Mutating a minibinder against YqjI

The target was YqjI, a transcriptional regulator from Pseudomonadota, and the chain used may represent one domain of it.

Target sequence: MRRMFDQGDLKFVVLALIAEKPRHGYEIIKEIESRVGGAYAPSPGVIYPLLTMLEEMGLVELNASEGAKKMFAITEQGKAELETNKANVDALFARIDAARESFSSGRAPQIVRAVENLRLALRLRMERGPLSEAEVEKVAAALDTAAQVIERA

Starting minibinder, 66 residues: DDELERLFDEFMETGSPESFRALYSAMTGGEILEADDPDALLKAMDEFFDKYRDFLRSFFRRYFAQ

Computed backbone of the complex, before any changes:
């Protein structure tokens, strides 16, 4: 789940979205979530530093001509970066489309209920107090195992 | 400076409302963020990163230097 995109991939996704049209930072987060059908929402802790870095690299710029609200717009360097990496960018958006389709197909009621049961179990455990280091490892291992099984389904 | 780095690391790792509120307070000298729903919080993050962009640009230049 946290690995839908590595940081290098996310750079190109964000840059491509800005190339489509100028966008606010919050709109980029919302657009990525929408493009994958809700299966993933990128962390603001990843997106905002990334946007700052893209501006520093000269790939995007803040457009102050939109009144008080500033939007990120792509630069000529940003367009060249996307063109240089076109095959990778195309592959990334194909993965986004596939993720959207897989998430829609995976909304079976049995899976929805299982996810809600998991959430409830976690909530009830947290009400008893914080997890010890050993308990964190145990819970993490169980979730990793489930992820592996899901991956092979 | 070290405290600010820890707060940024926490925000970058978690992206949680609590981590952002801590960062916000540290950067604003103790102001309390009055965003109480997820959409309002994201817009506050937008405004924060825009308002402090010169400082953050310098900070992230050092952080991402390879």
């Amino acid at each position: 789940m946290r690995r839908m995109f590595d940081q290098g991939d996310l750079k190109f996704v964000v840059l491509a979205l800005i190339a489509e049209k100028p966008r606010h930072g919050y709109e980029i987060i919302k657009e990525i979530e929408s493009r994958v059908g809700g299966a993933y929402a990128p962390s603001p802790g990843v997106i905002y530093p990334l946007l700052t870095m893209l501006e520093e690299m000269g790939l995007v710029e803040l457009n102050a001509s939109e009144g008080a609200k500033k939007m990120f717009a792509i630069t000529e360097q940003g367009k060249a970066e996307l063109e240089t990496n076109k095959a990778n960018v195309d592959a990334l958006f194909a993965r986004i489309d596939a993720a959207r389709e897989s998430f829609s197909s995976g909304r079976a009621p049995q899976i929805v209920r299982a996810v809600e049961n998991l959430r409830l179990a976690l909530r009830l455990r947290m009400e008893r107090g914080p997890l010890s280091e050993a308990e964190v490892e145990k819970v993490a291992a169980a979730l990793d195992t489930a992820a592996q099984v899901i991956e092979r389904a | 400076d070290d405290e600010l780095e820890r707060l940024f690391d926490e925000f970058m790792e978690t992206g949680s409302p609590e981590s952002f509120r801590a960062l916000y307070s540290a950067m604003t000298g103790g102001e309390i963020l009055e965003a109480d729903d997820p959409d309002a919080l994201l817009k506050a993050m937008d405004e924060f990163f825009d308002k402090y962009r010169d400082f953050l640009r310098s900070f992230f230049r050092r952080y991402f230097a390879q």

The site was mostly helical. Its middle, around target P44, G45, Y48 and P49, was largely nonpolar, flanked by Y26 and K30 on one side and E55 and E56 on the other. The binder met it mainly with helix 3, joined by F11 and M12 from helix 1. All structures and outcomes described here were computed, not measured. Each step mutated the current lead, meaning the best binder so far.

1. The first step changed F to E at position 11 and M to L at position 12 in helix 1, and F to H at position 49 in helix 3. Predicted affinity fell sharply. The original residues had covered target P44, G45, Y48 and P49, and the variant could not be placed reliably. Polar replacements for the aromatic rings probably suited this nonpolar surface poorly.

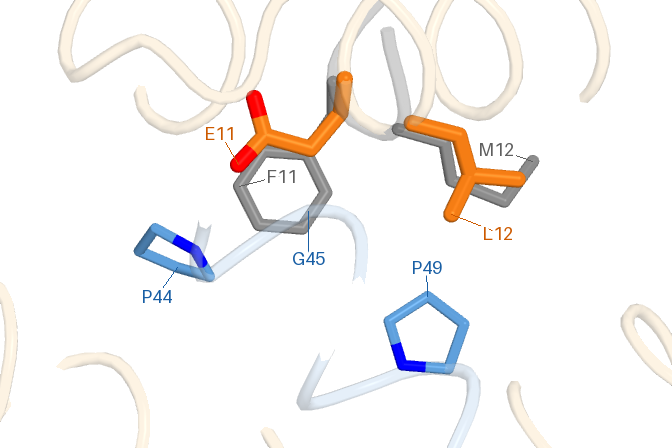
F to E at position 11 and M to L at position 12, overlaid on the earlier pose near target P44, G45 and P49, with old side chains gray, new ones orange and target residues blue. Only one of the repeated predictions is pictured each time, with dashes for its possible hydrogen bonds; only those that persist from model to model count as bonds in the text.

2. With F to P at position 11 and M to F at position 45, the design was predicted to bind far worse. No dependable pose emerged. Proline likely disturbed helix 1 besides removing the ring, while a rigid phenylalanine in helix 3 may not have fitted where methionine had lain against target P44 and Y48.

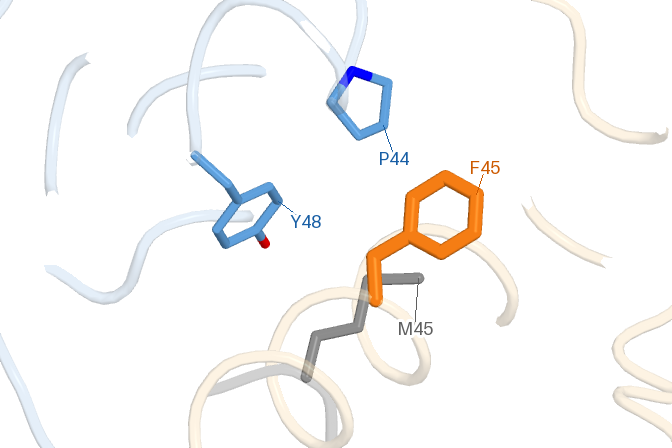
M to F at position 45, with target P44 and Y48.

3. Pairing F to S at position 11 with K to F at position 43 was predicted to be severely damaging. The lysine, in helix 3, had rested on target Y26, and the variant's placement was uncertain. Loss of binder F11 was the common thread so far, which suggested that it mattered, though it was never mutated alone.

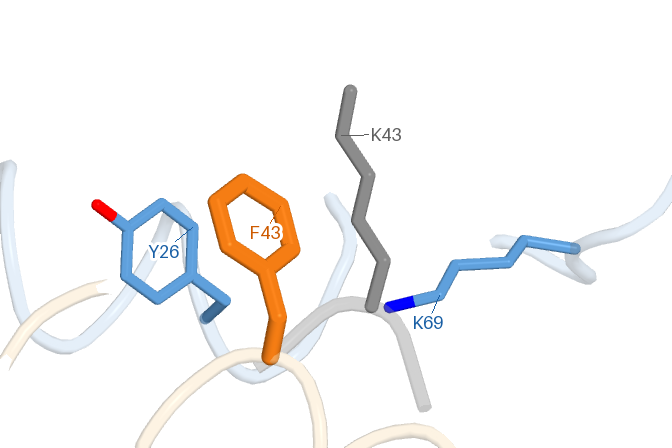
K to F at position 43, beside target Y26 and K69.

4. This step combined D to E at position 36, F to V at position 60 and F to Y at position 64. The modelled interface improved, and the variant became the current lead. In helix 3, V60 kept the contacts with target P49 and T52, Y64 stayed on P49, and both now reached target M53. The smaller valine may have let this end of the helix settle more snugly. Position 36, in a loop, made no lasting contact before or after.

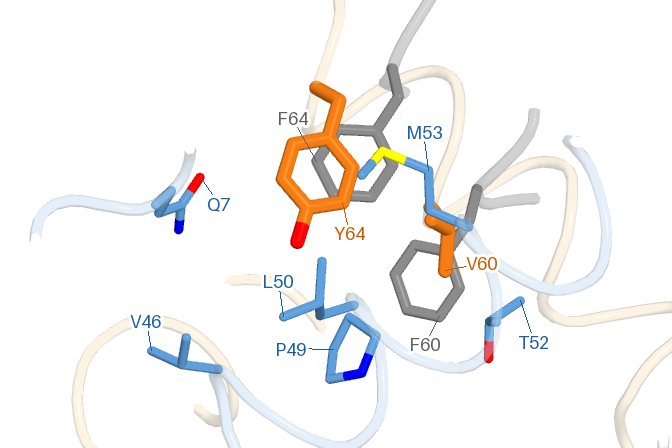
F to V at position 60 and F to Y at position 64, with target P49, T52 and M53.

5. Predicted affinity rose with M to A at position 12 and K to M at position 43, and both were carried forward. The alanine gave up target P49 and only grazed G45 and V46. The new methionine still lay against target Y26 but no longer put a positive charge near K69, plausibly relieving repulsion. Binder D46 gained a hydrogen bond to the target's G25 backbone and binder Y64 one to target Q7, while the backbone of binder L42 lost its bond to target Y48.

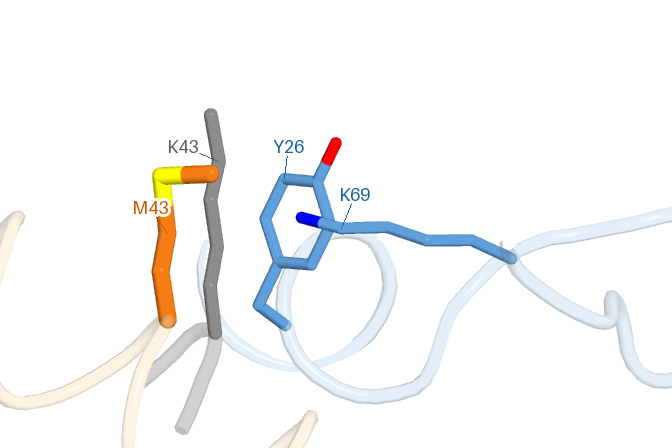
K to M at position 43, with target Y26 and K69.

6. Next came L to V at position 42, R to M at position 53 and V to F at position 60, all in helix 3. The modelled interaction got much weaker, with no trustworthy pose. Leucine had nestled among target Y26, I29, K30 and P44, which valine may have been too short to span. The step also removed the arginine that paired with target E55 and restored bulk at position 60.

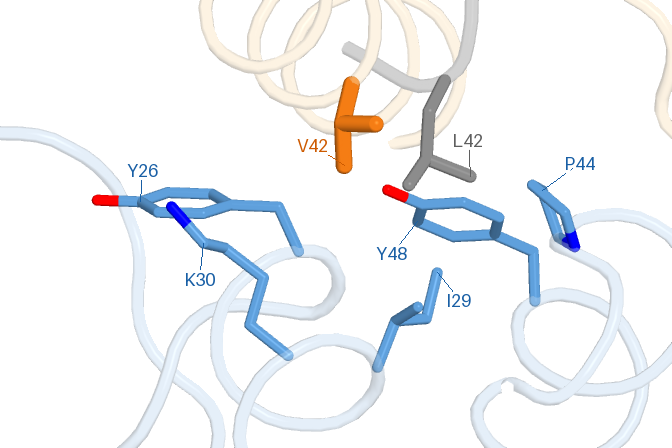
L to V at position 42, among target Y26, I29, K30 and P44.

7. Returning A to M at position 12, V to F at position 60 and Y to F at position 64 lowered predicted affinity steeply. Without its hydroxyl, residue 64 lost hydrogen bonds to target Q7 and the L50 backbone, and residue 60 no longer reached target M53. Binder M12 regained target P49 as binder F8 left it, and binder R57 lost its salt bridge to target E55. The larger side chains may have crowded the area around the target proline.

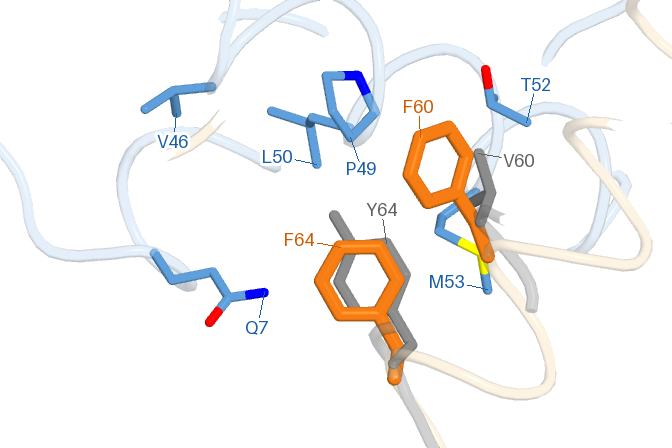
Y to F at position 64 and V to F at position 60, near target Q7, P49, L50 and M53.

8. After F to H at position 11, F to I at position 49 and Y to F at position 64, the modelled interface deteriorated badly. With no reliable pose, the cause could only be inferred. The ring over target P44 and G45 had become more polar, the ring against target Y48 was gone, and so was the hydroxyl that bonded to target Q7.

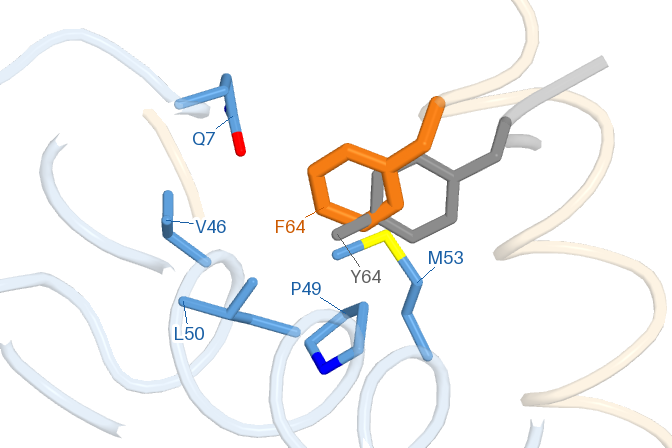
Y to F at position 64, with target Q7, P49 and M53.

9. A variant with D to W at position 46 and R to N at position 57 was predicted to bind much worse. It found no convincing position on the target. The aspartate had hydrogen-bonded to target Y48 and the backbone of G25 and Y26, a tight polar arrangement that tryptophan was unlikely to reproduce. Neutral asparagine could not replace the arginine's salt bridges to target E55 and E56.

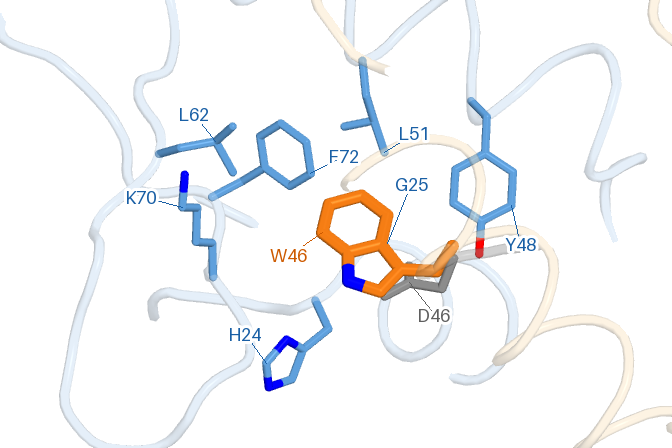
D to W at position 46, overlaid on the earlier pose near target H24, G25 and Y48.

10. Predicted affinity dropped heavily on changing T to H at position 14, D to H at position 46 and R to N at position 61. The pose was again unresolved. The threonine, in helix 1, had only brushed target S43, so the likelier costs were the carboxylate at position 46 and the arginine's salt bridge with target E56.

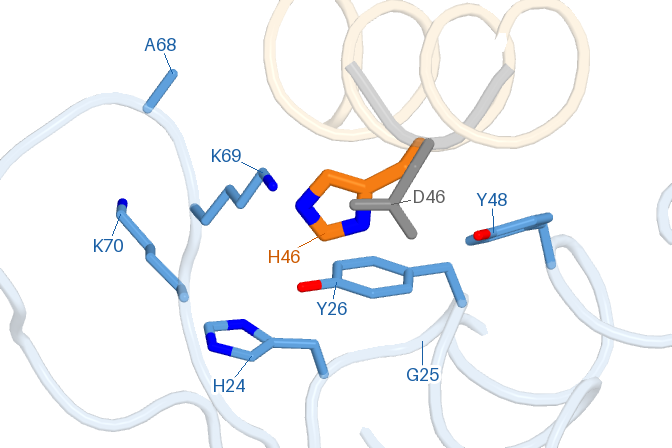
D to H at position 46, with target G25, Y26, Y48 and K69.

11. The mutations here were G to D at position 15, L to H at position 42 and D to S at position 46, and the modelled interaction got weaker. The binder shifted, and its loop residue D15 formed a hydrogen bond to target S43. However, the histidine kept only target P44, and the serine touched Y48 without the aspartate's hydrogen bonds. Binder F8, F11 and D39 lost target P49, P44 and K30, respectively, apparently more than the new bond could repay.

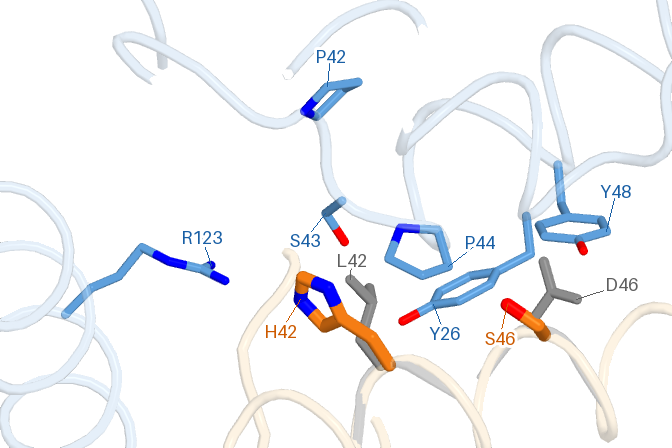
D to S at position 46 and L to H at position 42, with the old binder overlaid on the new pose near target Y26, P44 and Y48.

12. Together, L to A at position 42 and R to K at position 61 were predicted to be highly damaging. Lysine preserved the salt bridge to target E56, whereas alanine no longer reached I29 or K30. Binder D39 picked up target Y26, but binder D46 lost its bonds to the target backbone and binder F11 left target P44. This suggested that the leucine helped seat other parts of the interface.

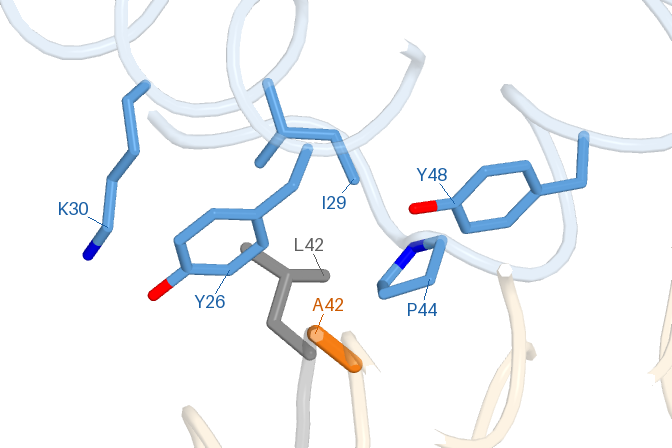
L to A at position 42, among target Y26, I29, K30 and P44.

13. Changing E to D at position 47, R to L at position 61 and Y to F at position 64 was predicted to be tolerated, with little net effect, so the current lead stayed. In helix 3, D47 and D46 both gained salt bridges to target K69. Residues 61 and 64 lost their polar bonds but made packing contacts around target M53. Gains and losses may have cancelled.

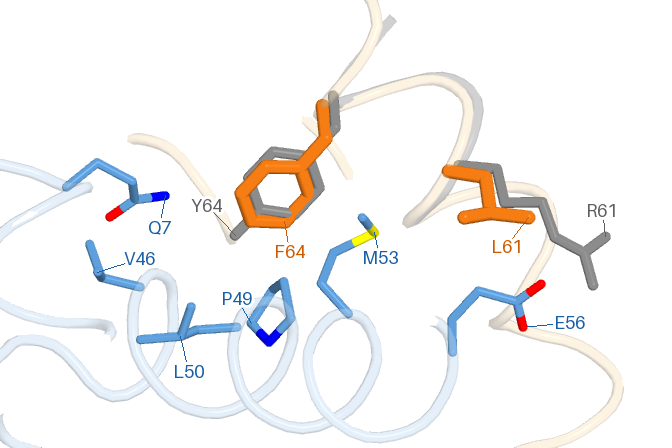
Y to F at position 64 and R to L at position 61, with target Q7, M53 and E56.

14. The combination of S to T at position 16, E to D at position 47 and S to P at position 58 was predicted to be advantageous and became the current lead. Binder D47 and D46 again paired with target K69, which the longer glutamate had scarcely touched. Binder M45 lost target Y48, and binder R53 its bridge to target E55. Neither loop position 16 nor helical position 58 held a steady contact, so the aspartate offered the simplest explanation, although indirect effects remained possible.

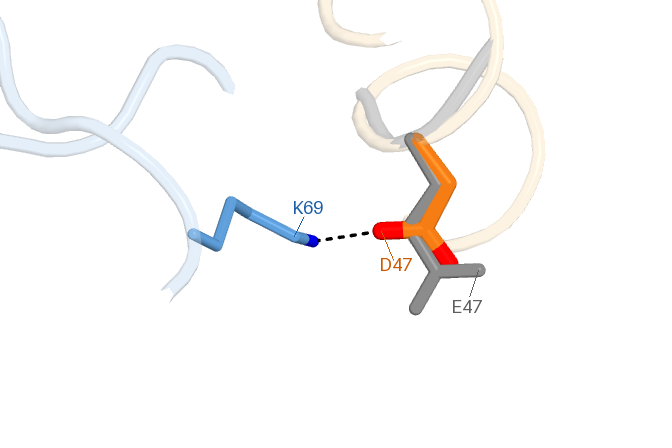
E to D at position 47, beside target K69.

15. With F to Y at position 11, D to A at position 47 and R to M at position 57, the modelled interface deteriorated greatly. Tyrosine kept target G45 but lost P44, and the salt bridges to target K69 disappeared. Methionine lay against target T52 and E56 without the arginine's charge pairing. New packing by binder M45 and F49, and a restored bridge from binder R53 to target E55, evidently did not compensate.

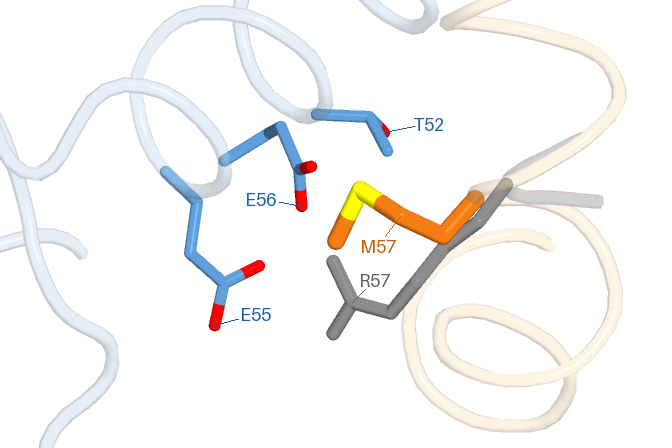
R to M at position 57, with target T52, E55 and E56.

16. This step introduced F to R at position 11, D to F at position 39 and L to E at position 42. The design was predicted to bind far worse and could not be positioned with confidence. Charges now occupied nonpolar packing positions, where burial was probably costly, and helix 3 lacked the aspartate that had paired with target K30.

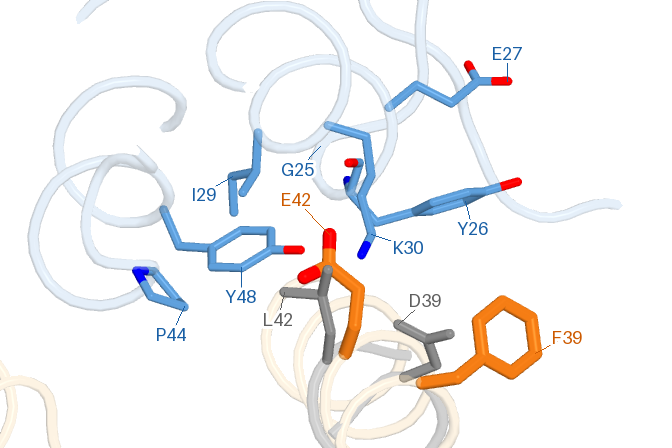
L to E at position 42 and D to F at position 39, overlaid on the earlier pose near target Y26, I29 and K30.

17. Predicted affinity fell a long way with D to E at position 47, V to F at position 60 and Y to L at position 64. The salt bridges to target K69 were lost, residue 60 traded target M53 for Y48, and leucine kept its packing but could not hydrogen-bond to target Q7. Other contacts rearranged, with binder L42 leaving target Y26. Every return to phenylalanine at position 60 had fared poorly, though always alongside other mutations.

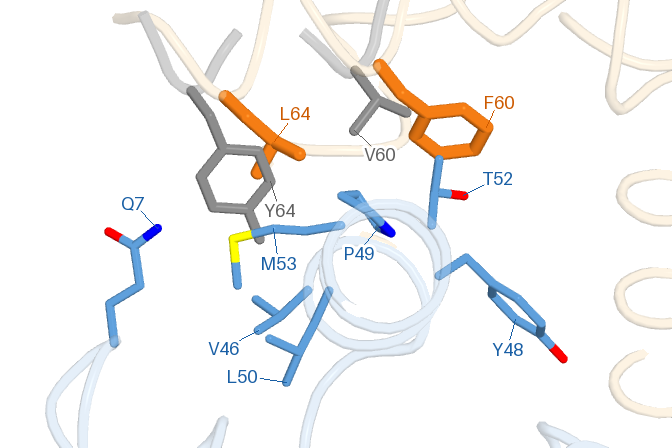
Y to L at position 64 and V to F at position 60, with target Q7, Y48, P49 and M53.

The best design overall came from step 14 and was predicted to bind far better than the start. It carried the new binder residues A12, T16, E36, M43, D47, P58, V60 and Y64.

Final sequence: DDELERLFDEFAETGTPESFRALYSAMTGGEILEAEDPDALLMAMDDFFDKYRDFLRPFVRRYYAQ

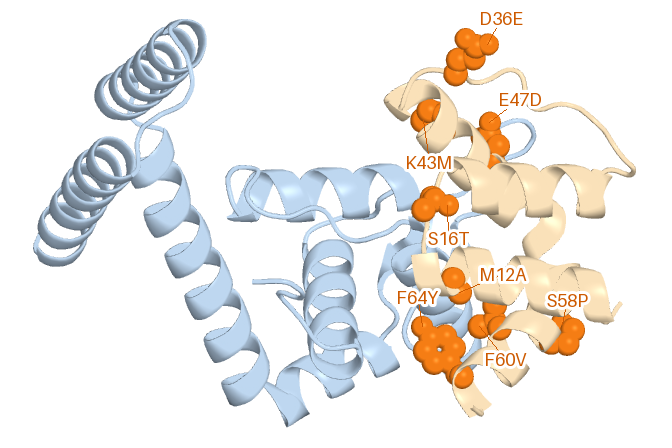
The final complex, with the target pale blue, the binder pale orange and side chains that differ from the start as orange spheres.

The predictions favored a nonpolar core, with binder F11 over target P44 and G45, binder L42 among target Y26, I29, K30 and P44, and binder F49 against target Y48. Beside it they favored aspartate at position 46, bonded to target Y48 and the G25 and Y26 backbone. Near target K69, the preferred partners were aspartate at position 47 and neutral methionine at 43. Around target P49 and M53, the best combination was alanine at 12, valine at 60 and tyrosine at 64, though the hydroxyl was dispensable in one setting. At the rim, binder D39 complemented target K30, and binder R57 and R61 met the acidic patch of target E55 and E56.

The predictions disfavored variants that replaced binder F11 or D46, put a shorter or polar residue at 42, restored phenylalanine at 60 or removed the charge at 57. Because mutations always came in groups, each preference for a single position remained an inference.